Q: What is the target?

A: A DUF2695 domain-containing protein from Planctomycetota, possibly just one domain of it. The site spans helices and loop residues, mixing aromatic and charged side chains. All structures and outcomes here are model predictions, not experimental results.

Q: Here is the target sequence: MSDPKADARAKLGLSADQFKSLRAFLDGSSFKIKPVCDHSHTRTEEWAGRMGLDMEALVDVLKSMGGACDCKVLAQVTPDKFGW

And the starting nanobody: QVQLQESGGGLVQAGGSLRLSCAASGRISAAILVGWFRQAPGTEREFVAAIGTYRGTTYYADSVKGRFTISIDKAKNTVYLQMNSLKPEDTAVYYCAADELTPDGNLEVYWGQGTQVTVSS

This is the structural model for those sequences.
């Protein structure tokens, strides 16, 4: 019997803590830089690079979940999709 | 945890240049962003510039675009702010800042002690 949230977690490939920190970084709250959508994954890629992750694989997965850019990752790739 | 120390502040005439340095005691790459904020008396601390430690992506406040350049030297564990075409309005204490991932998945900002920049007319 498949568990859609477990399948989503496996596809994402991040821990709950990693996902939380990605969202905090994208939200811009750490440096108080107001987020401006530039229709890219530039901020996601900076975060992924710092974490030593495969950024192409991560960006591809996020796109498949509705995260077409950094602002869409925040809006569409939400914790409830993973049971978090 | 990263400890940050600024240097390079001073007195300069309008139109002049200064270069600020921010030396980190730990690995600067432990932060995702490193940057500069400034605060003039009676105002809130405001963002100036930041640079990503992995890709070097830069971010600037509108008031400094075209005049200030942020850069990073990872081998020296140091971030620089080149300030050109300085104006009296740039007078402030400049603070280096870094974010760092906490064990519980949050980002926290660490601050230096500040360096005074004074631009005379």
């Amino acid at each position: 019997m498949s568990d859609p949230k477990a399948d989503a977690r496996a596809k994402l490939g991040l821990s709950a803590d990693q996902f939380k920190s990605l969202r905090a970084f994208l939200d811009g709250s750490s440096f108080k830089i107001k987020p401006v959508c530039d229709h890219s994954h530039t901020r996601t890629e900076e975060w992924a690079g710092r974490m030593g992750l495969d950024m192409e694989a991560l960006v591809d997965v996020l796109k498949s979940m509705g995260g077409a850019c950094d602002c869409k990752v925040l809006a569409q790739v939400t914790p409830d999709k993973f049971g978090w | 945890q990263v400890q940050l120390q600024e240097s390079g502040g001073g007195l300069v005439q309008a139109g002049g240049s200064l270069r600020l340095s921010c030396a980190a005691s730990g690995r600067i790459s432990a932060a995702i962003l490193v940057g500069w904020f400034r605060q003039a008396p009676g105002t809130e601390r405001e963002f100036v510039a930041a640079i990503g430690t992995y890709r070097g992506t830069t971010y600037y406040a509108d008031s400094v675009k075209g005049r200030f350049t942020i850069s990073i030297d990872k081998a020296k564990n140091t971030v620089y702010l080149q300030m050109n075409s300085l104006k009296p309005e740039d007078t402030a204490v400049y603070y280096c800042a870094a974010d760092e991932l906490t064990p519980d998945g949050n980002l926290e900002v660490y601050w230096g002690q500040g360096t005074q920049v004074t631009v005379s007319s």

How do they meet?

A: Numbering runs sequentially along each chain, with no antibody scheme. The binder's L33, F37, A50, A97 and V109 gather around target F31. CDR1 also meets target F25, W47 and R50, CDR2 lies against target E45 and E46, and CDR3 reaches target S21 and S30.

Q: Is the candidate with L33F and G35E worth pursuing?

A: No, it is predicted to bind far worse. In the parent's CDR1, L33 rests against target F25 and F31, and G35 grazes F31. The candidate has no reliable pose. Extra bulk or charge may disrupt this aromatic patch, but neither mutation is isolated.

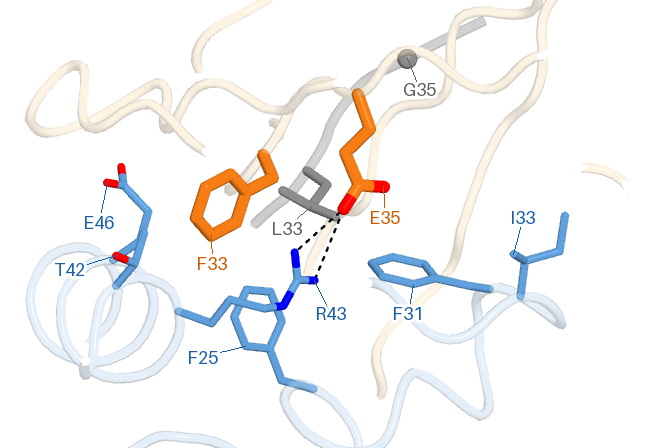
L33F and G35E near target F25 and F31, with old side chains gray, new ones orange and target residues blue. Dashes in these pictures mark polar contacts in a single prediction; the text counts only contacts that most of the models share.

Q: Following S29E and G35M, how does binding compare?

A: It is predicted to be worse. The binder's S29, in CDR1, makes a backbone hydrogen bond to target R50 in the parent. The candidate cannot be placed confidently, so contacts cannot say which mutation hurts.

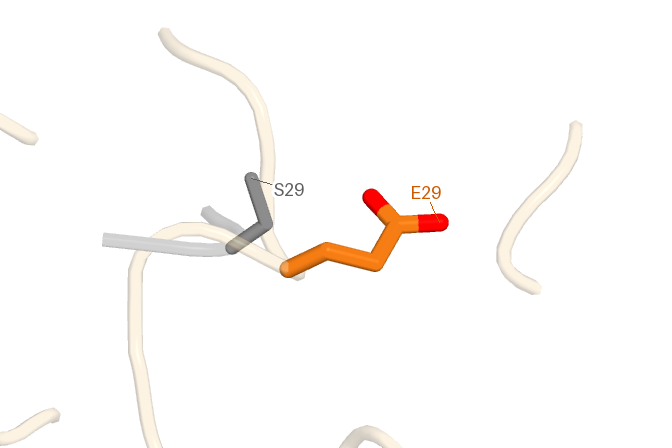
S29E, with no target residue close enough to draw.

Q: Would L33F with G105D impair recognition?

A: Yes, binding is expected to weaken. Besides replacing the leucine on the aromatic patch, this adds charge in CDR3, where G105 hydrogen-bonds to target S21 backbone to backbone. The new pose is too uncertain to interpret.

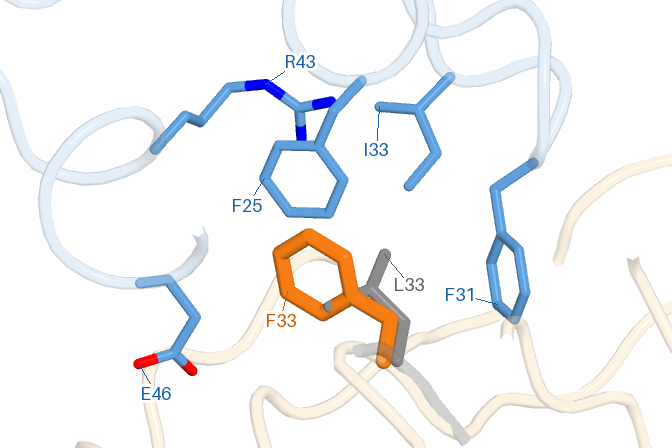
L33F near target F25, F31 and I33.

Q: Is G105A worth pursuing?

A: Yes, it is predicted to bind better and becomes the parent. Alanine keeps a backbone hydrogen bond to target S21 and adds packing against Q18. The binder's L101 also gains contact with target W47 and R50, including a backbone hydrogen bond to R50. The methyl group may fill a small gap and steady CDR3.

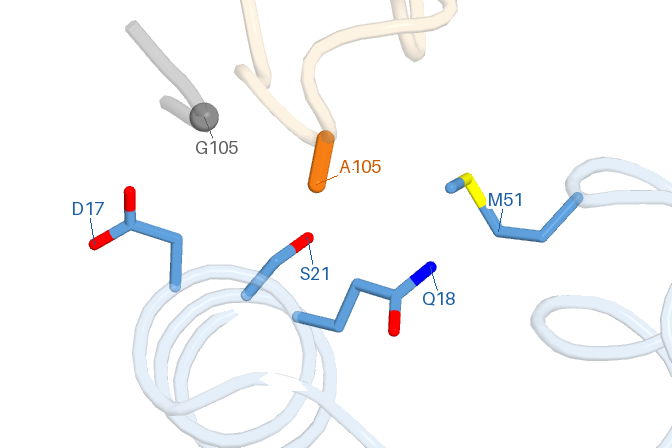
G105A near target Q18, S21 and M51, with the old binder laid onto the new pose.

Q: How do Y54L and R55K compare with the parent?

A: Predicted binding improves, and both carry forward. In CDR2, L54 leans on target E46, where tyrosine touched G49 and M55. K55 retains the salt bridge to target E45 and adds packing on E46. Both keep their backbone hydrogen bonds to E46, though the binder's L101 loses its bond to target R50. A closer fit around E46 may explain the pair's gain.

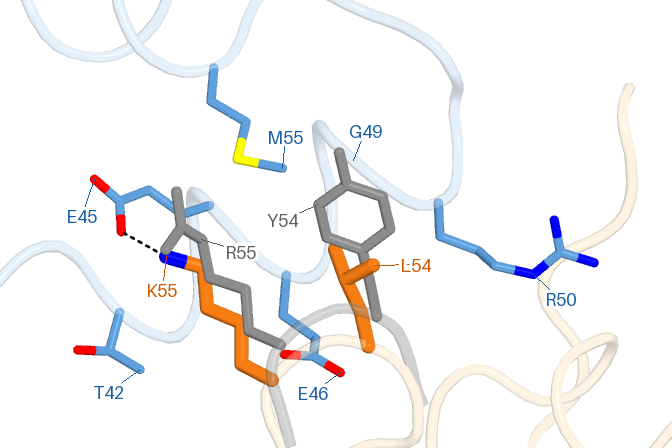
Y54L and R55K near target E45, E46, G49 and M55.

Q: Would A105S impair recognition?

A: Yes, according to the prediction. Serine keeps target Q18 and S21 but trades M51 for D17. The binder's Y59 gains a hydrogen bond to target R43, while I32 loses target W47 and L101 loses W47 and R50. A hydroxyl may suit the methionine less than a plain methyl does.

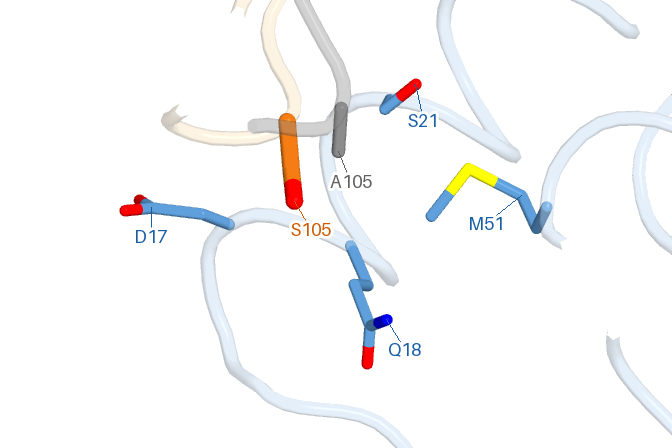
A105S near target D17, Q18, S21 and M51.

Q: Is A105P worth pursuing?

A: No, modelled binding is worse. Proline keeps alanine's partners and adds target D17, but the binder's L101 again leaves target W47. Its rigid ring may shift CDR3 unfavorably, although the contacts give no clear cause.

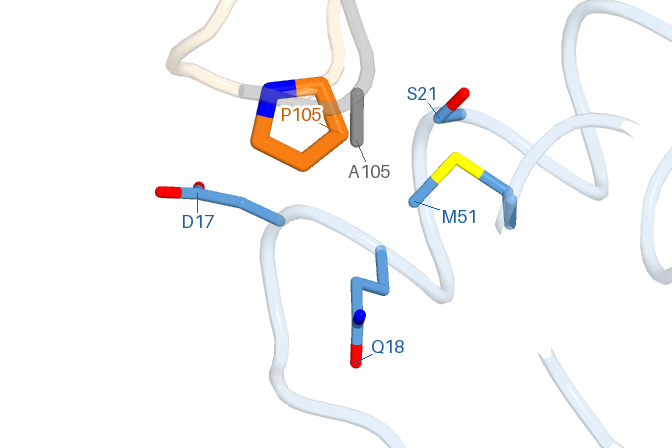
A105P near target D17, Q18, S21 and M51.

Q: Following G35N, how does binding compare?

A: It is predicted to be far worse, with no dependable pose. Glycine only brushes target F31, yet every candidate replacing it has lost ground. Having no side chain here probably leaves room for that ring.

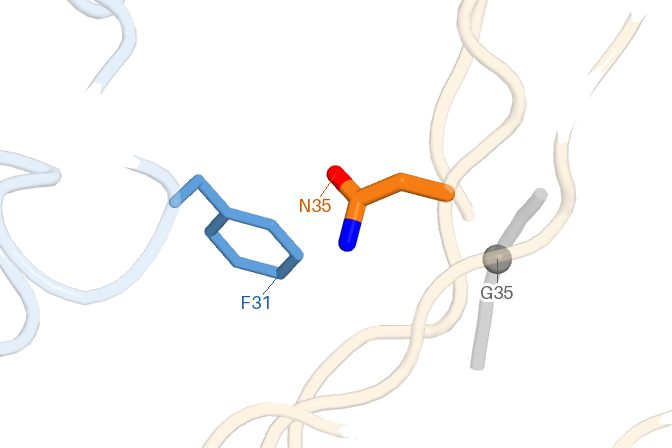
G35N beside target F31.

Q: Would S29A with A98P impair recognition?

A: Yes, severely, in the prediction. The binder's position 29 loses its backbone hydrogen bond to target R50. Position 98, in CDR3, still only skims target F31, but neighboring A97 loses that ring, and L101 trades target W47 and R50 for F25. Proline may distort the loop's base, though either mutation could be responsible.

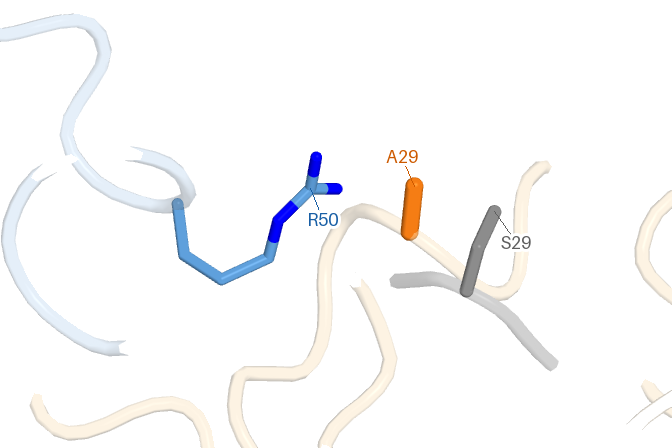
S29A near target R50.

Q: Is A31I with V34M worth pursuing?

A: Yes, predicted binding is better, and this becomes the parent. In CDR1, I31 makes a backbone hydrogen bond to target R50, which alanine hardly reached. M34, like valine, just grazes target F31. The larger side chains may position the loop better, but their contributions cannot be separated.

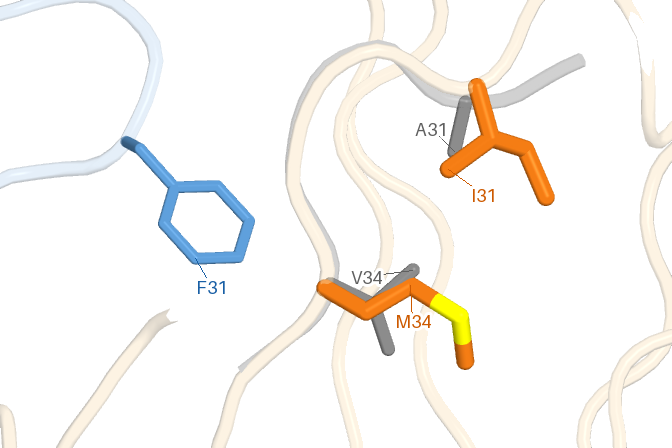
A31I and V34M, with target F31.

Q: How do L33R and G52F compare with the parent?

A: Computed binding is far worse. R33 still touches target F25 and F31, and F52, in CDR2, reaches target F25, R43 and E46, where glycine scarcely met E46. Yet the binder's I32, A50 and K55 lose packing on target W47, F31 and E45, respectively. Charge in a nonpolar patch, crowding by the new ring, or both could be at fault.

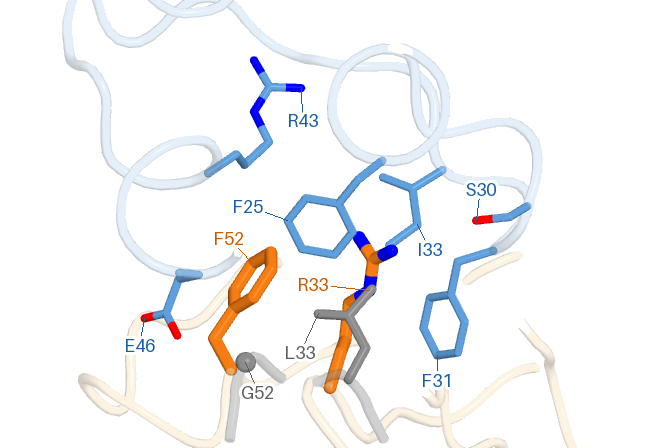
L33R and G52F near target F25, F31, R43 and E46.

Q: Would K55R with D99G impair recognition?

A: Yes, a large loss is predicted. Arginine keeps the salt bridge to target E45 but drops T42. In CDR3, glycine gives up D99's hydrogen bond to target S30 and its packing on F31, while the binder's L107 leaves target F25. Losing the aspartate seems the likelier cause, though it is not isolated.

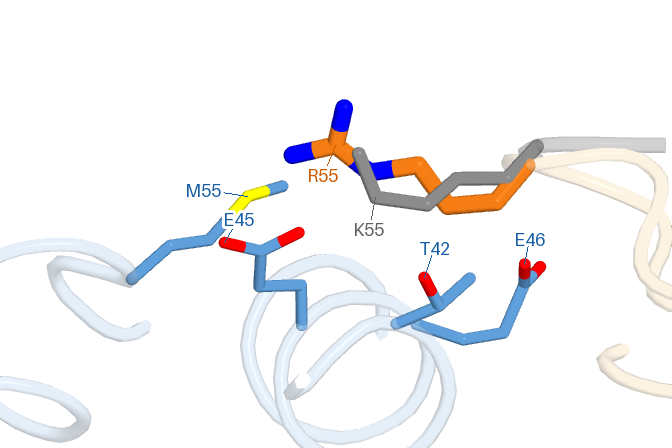
K55R near target T42, E45 and E46.

Q: Is L107G worth pursuing?

A: No, it is expected to bind far worse. This CDR3 leucine covers target A24, F25 and S30, whereas glycine holds no lasting contact. The binder's T102 and P103 take over target S21 and Q18 from A105, and I31 loses its bond to target R50. The leucine appears to anchor the loop.

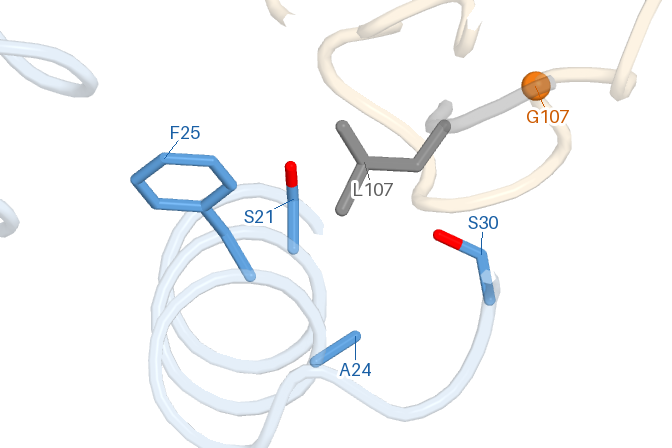
L107G near target A24, F25 and S30.

Q: Following I32L, how does binding compare?

A: It is predicted to be comparable, so the parent stays. Either side chain at this CDR1 position fits against target F25, E46, W47 and R50, suggesting that nonpolar bulk matters more than branching.

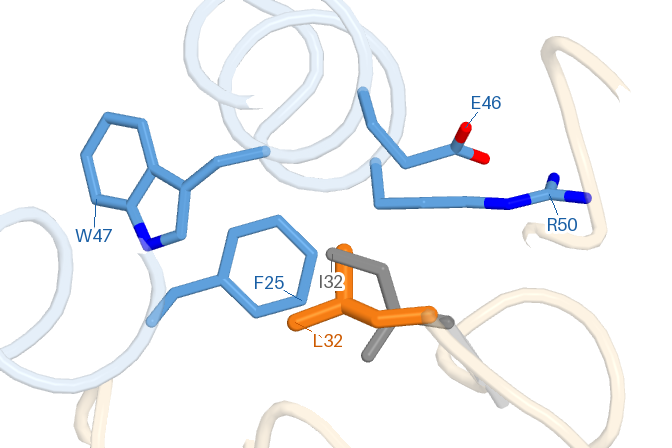
I32L among target F25, E46, W47 and R50.

Q: Would L101I impair recognition?

A: No, predicted binding holds about steady, and the parent is kept. Isoleucine retains target M51 but lets go of W47 and R50. Those lost contacts alone are therefore unlikely to explain the earlier setbacks in CDR3.

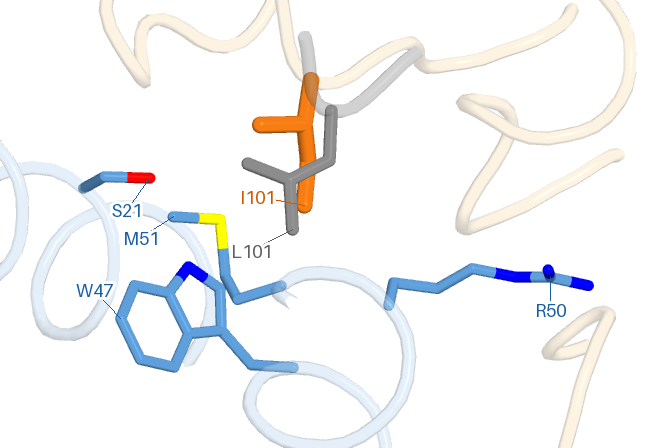
L101I near target W47, R50 and M51.

Q: Is G52L worth pursuing?

A: Yes, it is predicted to bind better and is kept. Leucine settles against target E46, which glycine only brushed. The binder's D99 gains hydrogen bonds to target S29 and the S30 backbone, and V109 moves from target F31 to S30, while L33 loses target F25 and L107 loses S30. Leucine probably fills spare room under CDR2, so bulk at 52 is not harmful in itself.

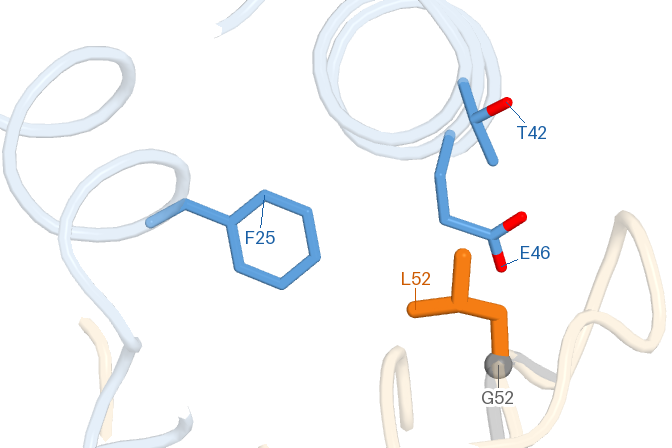
G52L near target F25, T42 and E46.

Q: Which design is best overall?

A: This one, carrying A31I, V34M, G52L, Y54L, R55K and G105A. It has a confident modelled interface and is predicted to bind far better than the start.

Its sequence: QVQLQESGGGLVQAGGSLRLSCAASGRISAIILMGWFRQAPGTEREFVAAILTLKGTTYYADSVKGRFTISIDKAKNTVYLQMNSLKPEDTAVYYCAADELTPDANLEVYWGQGTQVTVSS

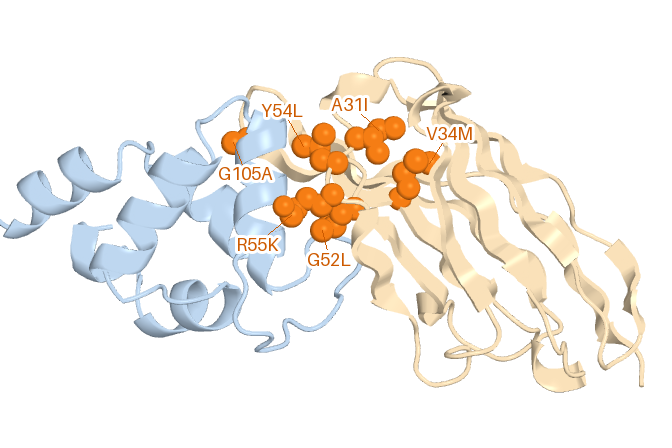
The final complex, target pale blue and binder pale orange, with side chains that differ from the start as orange spheres.

Q: What does this target want from a binder?

A: The predictions favor nonpolar cover for the target's aromatic residues: leucine or isoleucine at binder position 32, L33 against target F31, and L107 against target F25. CDR2 does best with L52, L54 and K55 around target E46, keeping a positive charge for E45. CDR1 offers backbone hydrogen bonds to target R50, and D99 bonds to target S29 and S30. Binder position 101 accepts leucine or isoleucine, while 105 prefers alanine.

They disfavor a side chain at binder position 35, removing the one at 107, and serine or proline at 105. Phenylalanine or arginine at 33, proline at 98 and glycine at 99 also look risky, though each appears only alongside another mutation.